Antibody Fv mutations against an McjB C-terminal domain protein

The target was an actinomycete protein containing a microcin J25-processing protein McjB C-terminal domain. Its site comprised a short helix, nearby strands and loops, with both acidic and basic side chains.

Target sequence: MTGIRARLAVGVARVLITLPPRRLARAVAFLHRGARPASAELTQRARDTVCATSARCTGQGCLPRSVAVVVYCRLHGRAPDWCTGFALDPFTAHAWVEVDGAPVGEPPKVAEYIISQAVRLRSPAAA

Starting Fv: VH: QVQLVQSGAEVKKPGASVKVSCKAFGYDILMYKIHWVRQAPGQGLEWVGWINPYSGKTNYAQKFQGRVTMTRDTSISTAYMELSRLRSDDTAVYYCARFQRSFLAFDIWGQGTMVTVSS VL: DIQMTQSPSSVSASVGDRVTIACRASESIGDNLNWYQQRPGKAPQLLIYAASTLESGVPSRFSGSGSGTDFTLTINSLQPEDFATYYCQQSNYLTSTFGGGTKLEIK

This is the structural model for those sequences.
């Protein structure tokens, strides 16, 4: 089960990352529709599984990894927040996922990066 | 259980300095900024500034620039706020709070530390 | 700097009443507006974020609305435990500003 979902998530991510940045963010927002928040545990498991499935999602493959993690969590009815951003000195561009505002599977320095795009799960207010 | 626990009340004379501590429990302090907010007796909430515990970077409200210093010791999961050259109008409860950037809100608050500045 | 103006500064109401508190930002802040409840002698607690989203555990009698510069907090069917001071807050990745607060008193 995990292997099939992981391959699907990686495949979808390969297509989505060819989109321009604004369209990619809109596609991630569409993936969030109807999803409940992912737990840090599911999100970490998704990250590990995606990296085990595709070399493109390891190392410097932060963009396809981040999108594949969103897709994988979505196949479980969940989604994490999705972020892109950068550090200066030296310049480093990065893409990652967050749960409760904390990057998952990232060194702590990523929490201080300047955010370029954030697609955050927005649930309707509970009545 | 996630919480912020602050040091006890302080009584100081004008011109002195005070250092308030804020210890984090149940989460990784490196992943969230800590903000400081004060409240004079019978008054509203006033933002003082924040510290990023990972980098040590700070941002202070202009009113406090030059008098406030925020630091941290990550080995004991603790943030600090020091206010120097105290005046009687610095008498207030000082709160630390965790910044939840997914909401842009302060989701966890310390219990507050009363600082009294009197002759 | 963004200024937050809250009104009224105090309101007196009875249990069961509907209470509305206003908050105005000096410039557009989108939906980046939070509400906090502070009971006497206690730290503030997050009540509403993103203008209208209730924090976990907050009763459904609380609601928030607005965007841009004008925001409201509404308490339907006021309960004795709602006796507190309410603060609005604009916040972003860099700074934060609170409104002056609204003290809710029971008649």
């Amino acid at each position: 089960m995990t292997g099939i979902r992981a391959r699907l998530a990686v495949g979808v991510a390969r297509v989505l990352i060819t989109l321009p940045p604004r369209r990619l963010a809109r596609a991630v927002a569409f993936l969030h529709r109807g999803a409940r928040p992912a737990s840090a545990e599911l999100t970490q498991r998704a990250r590990d599984t995606v990296c085990a499935t595709s070399a493109r999602c390891t190392g410097q493959g932060c963009l396809p990894r981040s999108v594949a993690v969103v897709v994988y969590c979505r196949l479980h009815g969940r989604a994490p927040d999705w972020c892109t951003g950068f550090a200066l000195d030296p310049f480093t561009a990065h893409a990652w996922v967050e749960v409760d505002g904390a990057p998952v599977g990232e060194p702590p320095k990523v929490a201080e990066y300047i955010i370029s795009q954030a697609v955050r799960l927005r649930s309707p207010a509970a009545a | 259980q996630v919480q912020l626990v602050q040091s006890g009340a302080e009584v100081k004379k004008p011109g002195a300095s005070v250092k308030v501590s804020c210890k984090a429990f149940g989460y990784d302090i490196l992943m969230y900024k800590i903000h400081w907010v004060r409240q004079a007796p019978g008054q509203g909430l006033e933002w003082v500034g924040w510290i990023n515990p990972y980098s040590g970077k700070t941002n202070y409200a202009q009113k406090f620039q030059g008098r406030v210093t925020m630091t941290r010791d990550t080995s004991i999961s603790t943030a600090y706020m020091e206010l120097s050259r105290l005046r009687s109008d610095d008498t207030a409860v000082y709160y630390c709070a965790r910044f939840q950037r997914s909401f842009l809100a302060f989701d966890i608050w310390g219990q507050g530390t009363m600082v009294t500045v009197s002759s | 700097d963004i200024q937050m103006t809250q009104s009224p500064s105090s309101v007196s109401a009875s249990v069961g009443d509907r209470v509305t508190i206003a908050c105005r930002a000096s410039e557009s802040i989108g939906d980046n507006l939070n509400w906090y409840q502070q009971r006497p002698g206690k730290a503030p607690q997050l009540l509403i974020y993103a203008a209208s989203t209730l924090e976990s555990g907050v009763p459904s009698r609380f609601s928030g609305s607005g965007s841009g510069t004008d925001f409201t907090l509404t308490i339907n069917s006021l309960q004795p435990e709602d006796f507190a001071t309410y603060y609005c807050q604009q916040s972003n990745y860099l700074t934060s500003t609170f409104g002056g607060g609204t003290k809710l008193e029971i008649k």

All structures and binding outcomes here were computed, not measured. HC and LC mark the binder's heavy and light chains, each numbered sequentially; residues without a chain label belong to the target. The parent means the best design at that point.

1. HC Q100N shortened a CDR-H3 amide whose contacts were unknown, since the starting Fv could not be placed reliably on the target. This mutation greatly improved predicted binding and was kept. HC N100 hydrogen-bonded to the D100 backbone, so the shorter reach probably suited that loop.

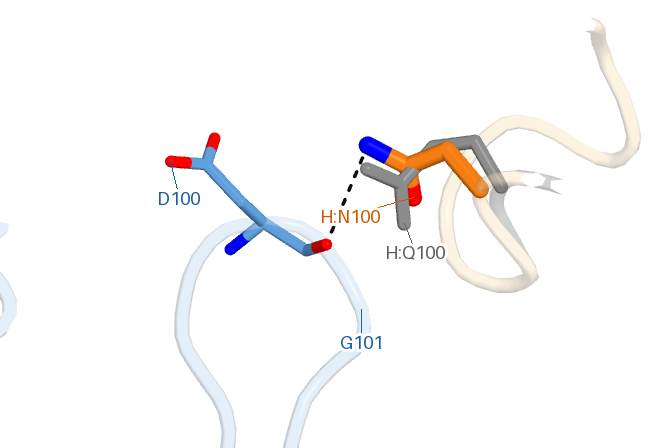
HC Q100N beside D100 and G101, with the old side chain gray, the new one orange and target residues blue. In every panel, a dashed line is a polar contact in that particular model; the discussion ignores those that don't recur across predictions.

2. HC N52G removed a CDR-H2 side chain that lay against E112 and hydrogen-bonded to it. In the model, this rendered the binder far stickier, and it was carried forward. Glycine only grazed E112, but the HC Y54 backbone now bonded to that glutamate. D100 gained a salt bridge from HC R98 and a hydrogen bond from HC N100, while HC R101 lost its bond to the G101 backbone. Asparagine's own bond may have prevented better overall seating.

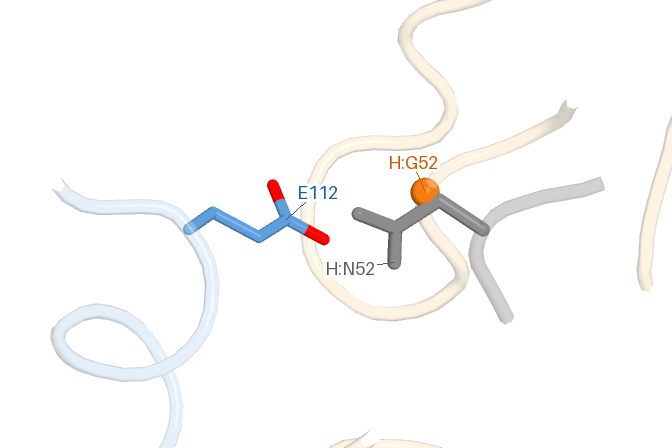
HC N52G beside target E112.

3. HC R101M replaced a CDR-H3 arginine that salt-bridged E98, touched G101, A111 and I115, and bonded to the V110, A111 and Y113 backbones, close to the like-charged R120. By the model's reckoning, this candidate bound far more weakly than the parent. Methionine kept I115 and made a backbone hydrogen bond to R120, while HC Y32 reached G101 and LC Y93 bonded to R120. Either this parent depended on arginine's polar contacts, or methionine itself fitted poorly.

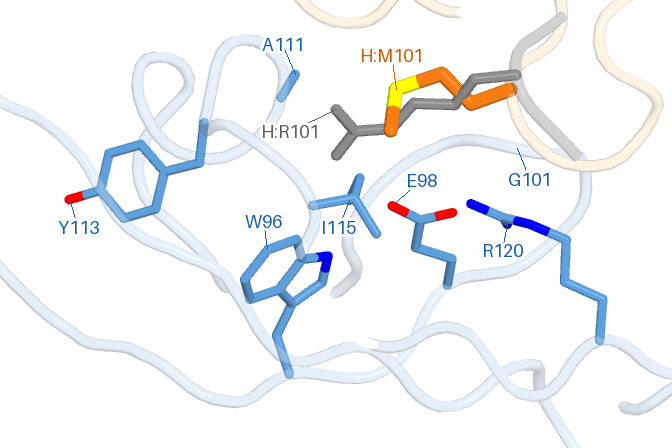
HC R101M among target W96, E98, G101, A111, Y113, I115 and R120.

4. HC G52S came with LC Y93G and LC T95S in CDR-L3. The glycine had grazed E112, the tyrosine had rested on I115, and the threonine had no lasting contact. Carrying all three, the modelled complex appeared less stable than the parent. HC S52 hydrogen-bonded to E112, and neither LC position held the target. Despite new contacts with D100, G101 and R122, the bonds gained in candidate 2 disappeared. That reversal or the lost I115 packing could have been responsible.

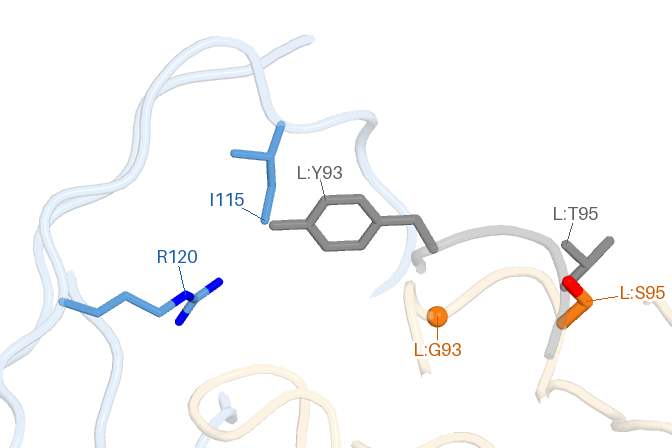
LC Y93G and LC T95S near target I115 and R120.

5. LC L54W enlarged a CDR-L2 residue with no persistent target contact. The variant behaved as the parent's equal in the prediction and was not kept. Tryptophan reached A125, probably too peripheral a contact to matter.

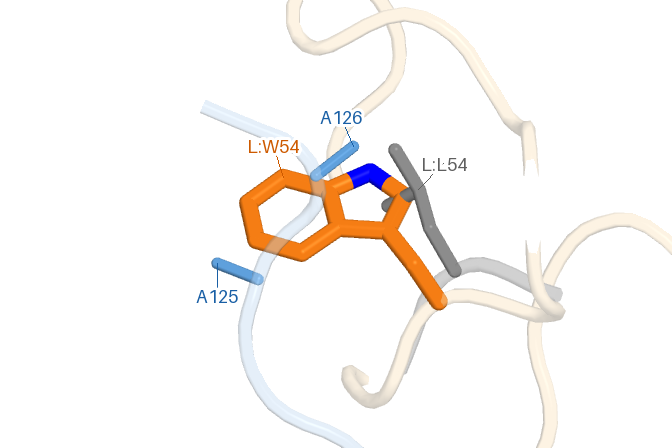
LC L54W near target A125 and A126.

6. HC I29F in CDR-H1, HC A105R in CDR-H3 and LC S52D in CDR-L2 changed residues that had not engaged the target. According to the prediction, the trio made the binder better at holding it, and this became the parent. HC R105 salt-bridged D100, LC D52 salt-bridged R122, and HC F29 stayed out of contact. HC F103 settled against R120, L121 and R122, while HC S102 lost its backbone bond to R122. Charge pairing probably helped, though no mutation was tested alone.

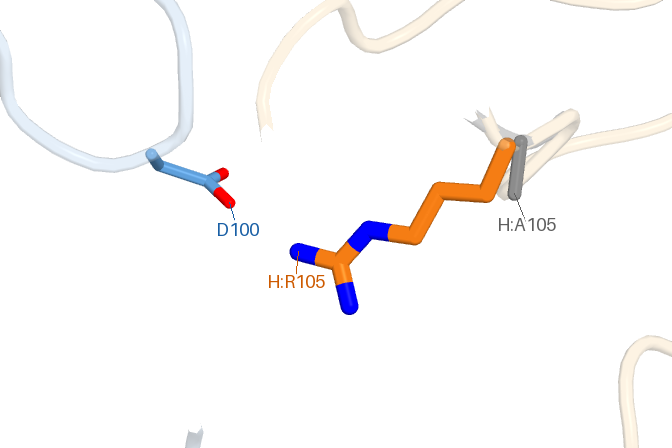
HC A105R beside target D100.

7. Consider LC L54H, again replacing the leucine that stood clear of the target. It left predicted binding about level, and the parent stayed. Histidine leaned on A125, whose small side chain presumably offered little surface to bury.

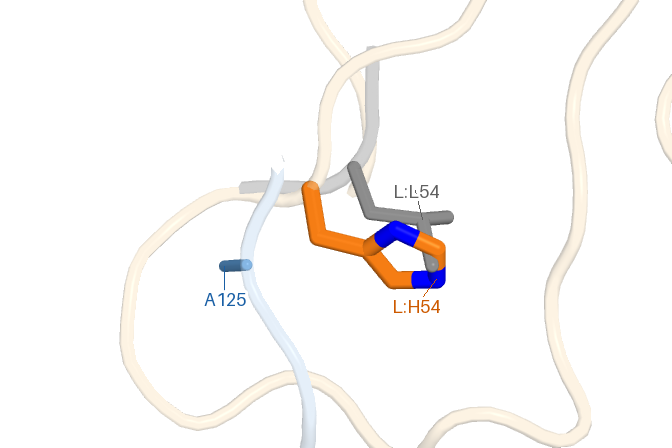
LC L54H near target A125.

8. HC G52R, HC F103W and LC S56W enlarged residues that had, respectively, skimmed E112, covered R120 through R122, and brushed A126. Together they rendered the modelled binder about as sticky as before and were dropped. HC R52 packed against E112 and LC W56 against A126, while HC W103 kept the ring contacts and bonded to the L121 backbone. The costs of ordering and desolvating larger side chains may have offset those gains.

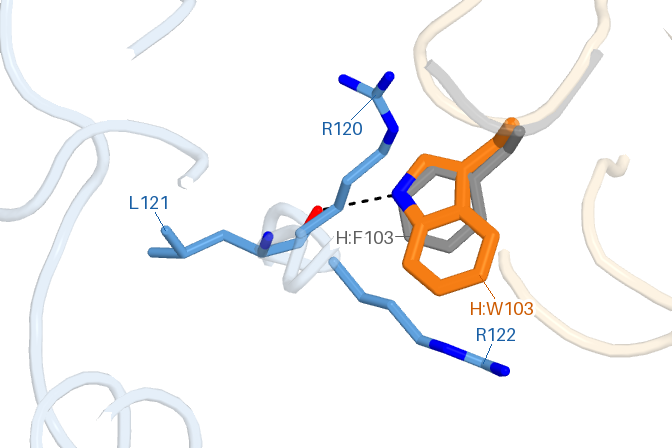
HC F103W beside target R120, L121 and R122.

9. HC L30Y, HC S102T and HC F103D altered residues resting on P108, on R120, and on R120 through R122, respectively. By the model's reckoning, the result was a much weaker binder than the parent. HC Y30 retained P108, and HC T102 retained R120 while adding hydrogen bonds to it and the G101 backbone. HC D103 salt-bridged R122, but the aromatic packing and the LC D52 bridge vanished. Trading a ring for a competing acid was the likeliest cause, though it was not isolated.

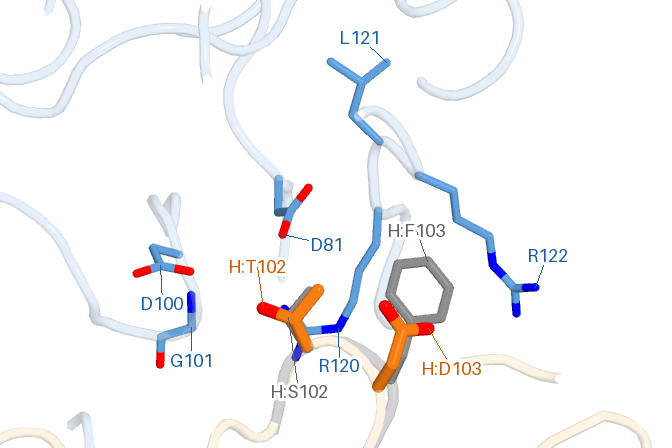
HC S102T and HC F103D among target D81, D100, G101, R120, L121 and R122.

10. LC T53Q lengthened a CDR-L2 residue that hydrogen-bonded to R122. Carrying it, the computed complex appeared about as stable as the parent, which was retained. Glutamine lay against R122 and bonded to the S123 backbone, while LC Y49 lost its S123 bond and LC D52 its R122 bridge. Gains and losses apparently cancelled.

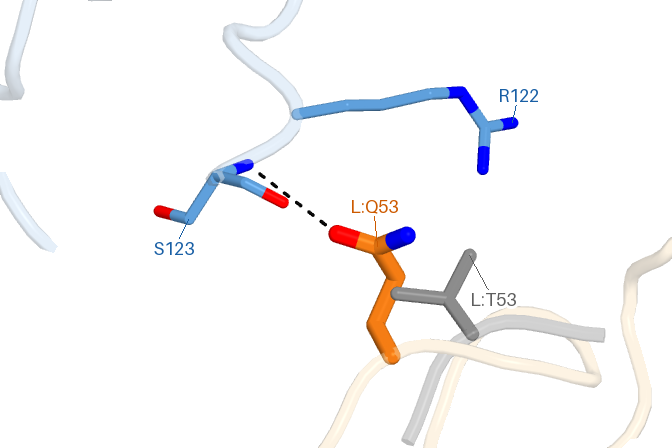
LC T53Q beside target R122 and S123.

11. HC G52K, HC Y54F and HC S102Q replaced the glycine near E112, a tyrosine lying across P108, K109 and E112, and the serine against R120. The variant behaved much like the parent in the model and was set aside. HC K52 touched E112 and bonded to its backbone. HC F54 preserved tyrosine's contacts, suggesting the hydroxyl was dispensable. HC Q102 bonded to D81 and touched D100 and R120, perhaps offset by HC F103 releasing L121 and LC Y49 releasing S123.

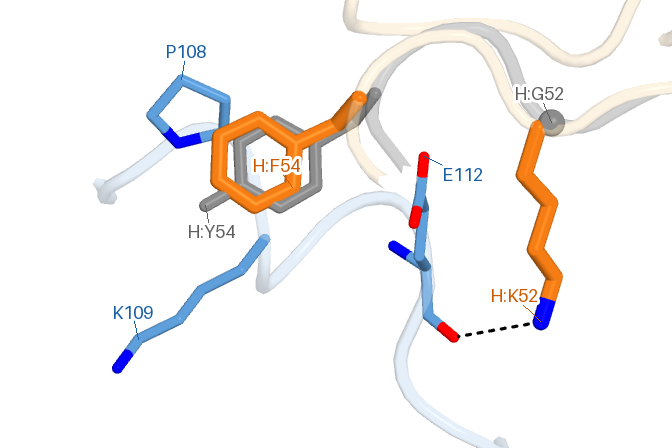
HC Y54F and HC G52K beside target P108, K109 and E112.

12. HC F103W, now alone, enlarged the ring covering R120, L121 and R122. According to the prediction, the binder held the target no better or worse, so phenylalanine stayed. Tryptophan kept that packing and bonded to the L121 backbone. Either flat face seemed adequate against these long side chains.

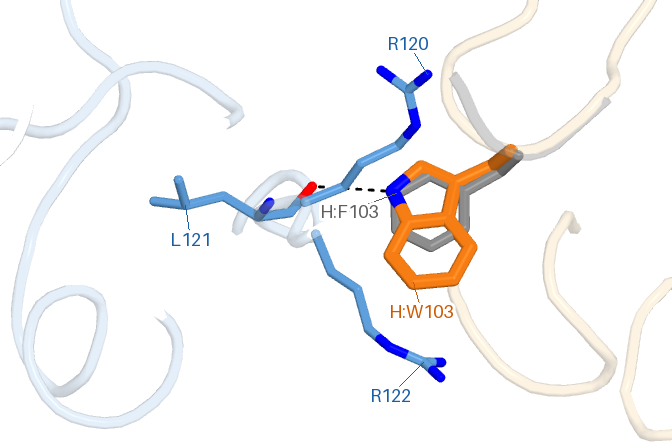
HC F103W with target R120, L121 and R122.

13. Consider HC R101I, which removed the arginine bridging E98, bonding to the V110, A111 and Y113 backbones, and touching A111 and I115. Predicted binding hardly moved, and the parent stayed. Isoleucine packed against G101 and I115, while HC S102 lost R120. The contacts did not explain the contrast with methionine. Perhaps the branched shape fitted better, or this parent's added salt bridges made arginine dispensable.

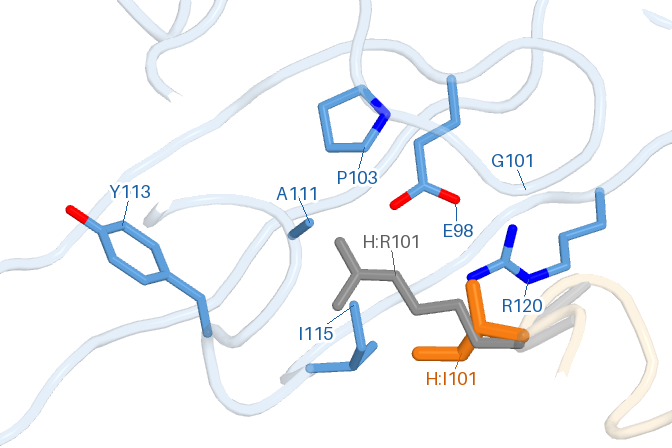
HC R101I among target E98, G101, P103, A111, Y113, I115 and R120.

14. LC Y49Q replaced a framework tyrosine hydrogen-bonded to the S123 backbone. It rendered the modelled binder neither more nor less sticky and was not adopted. Glutamine scarcely reached S123, suggesting the bond had contributed little.

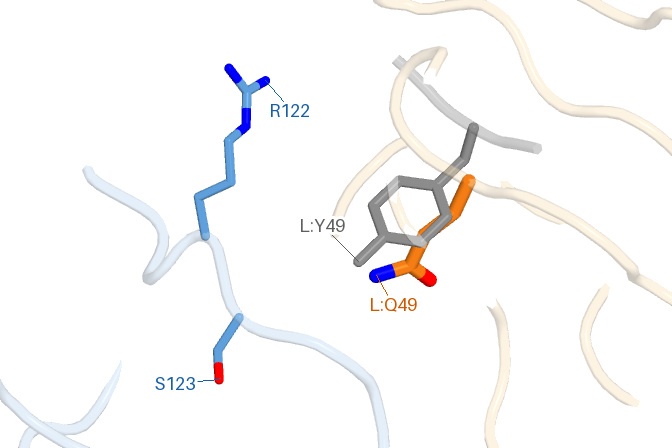
LC Y49Q near target R122 and S123.

15. LC Y93E put an acid in place of the ring on I115. By the model's reckoning, this candidate bound about as well as the parent, which remained. Glutamate only brushed I115, so that packing looked optional, making it a less convincing explanation for candidate 4.

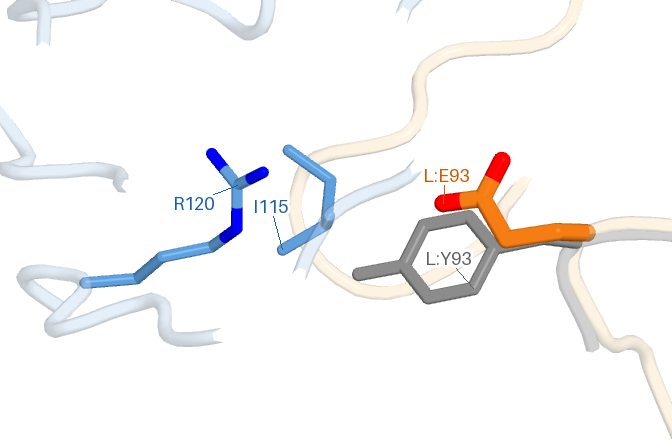
LC Y93E near target I115 and R120.

16. LC L54N swapped the non-contacting leucine for a small amide. Carrying it, the predicted complex appeared about as stable as the parent, and leucine stayed. Asparagine only skimmed S123, consistent with a tolerant position at the rim.

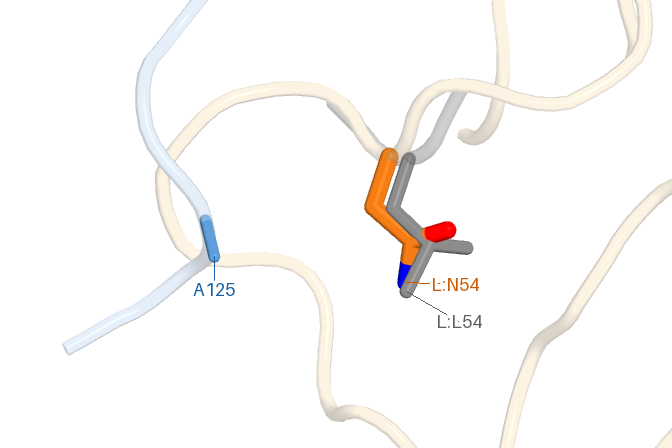
LC L54N near target A125.

The best design overall was candidate 6, predicted to bind far better than the start, with a confidently modelled interface. It carried HC I29F, HC N52G, HC Q100N, HC A105R and LC S52D.

Final Fv: VH: QVQLVQSGAEVKKPGASVKVSCKAFGYDFLMYKIHWVRQAPGQGLEWVGWIGPYSGKTNYAQKFQGRVTMTRDTSISTAYMELSRLRSDDTAVYYCARFNRSFLRFDIWGQGTMVTVSS VL: DIQMTQSPSSVSASVGDRVTIACRASESIGDNLNWYQQRPGKAPQLLIYAADTLESGVPSRFSGSGSGTDFTLTINSLQPEDFATYYCQQSNYLTSTFGGGTKLEIK

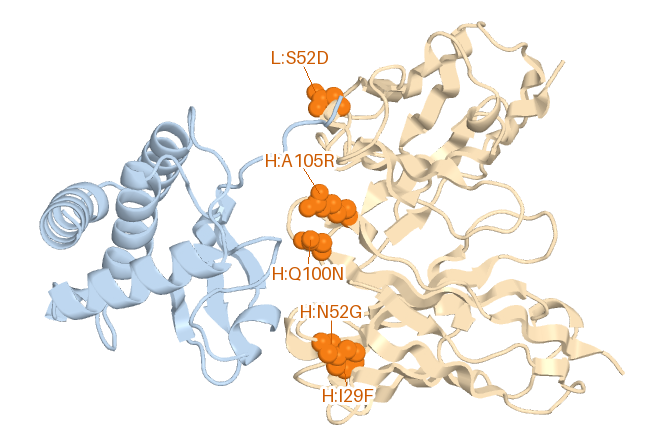
The final complex, with the target pale blue, the binder pale orange and side chains differing from the start as orange spheres.

The predictions favored complementary chemistry at two charged spots: a short amide at HC 100 with arginines at HC 98 and HC 105 around D100, and acids at LC 31 and LC 52 facing R122. Aromatic rings suited HC 103, over R120 through R122, and HC 54, against the P108 to E112 helix. Glycine suited HC 52, although arginine and lysine were tolerated in combinations. HC 101 accepted arginine or, in the later parent, isoleucine.

The predictions argued against glutamine at HC 100, asparagine at HC 52 and methionine at HC 101, and less certainly against serine at HC 52 and aspartate at HC 103. Extra contacts from the LC to the target's tail, S123 through A126, brought no predicted benefit.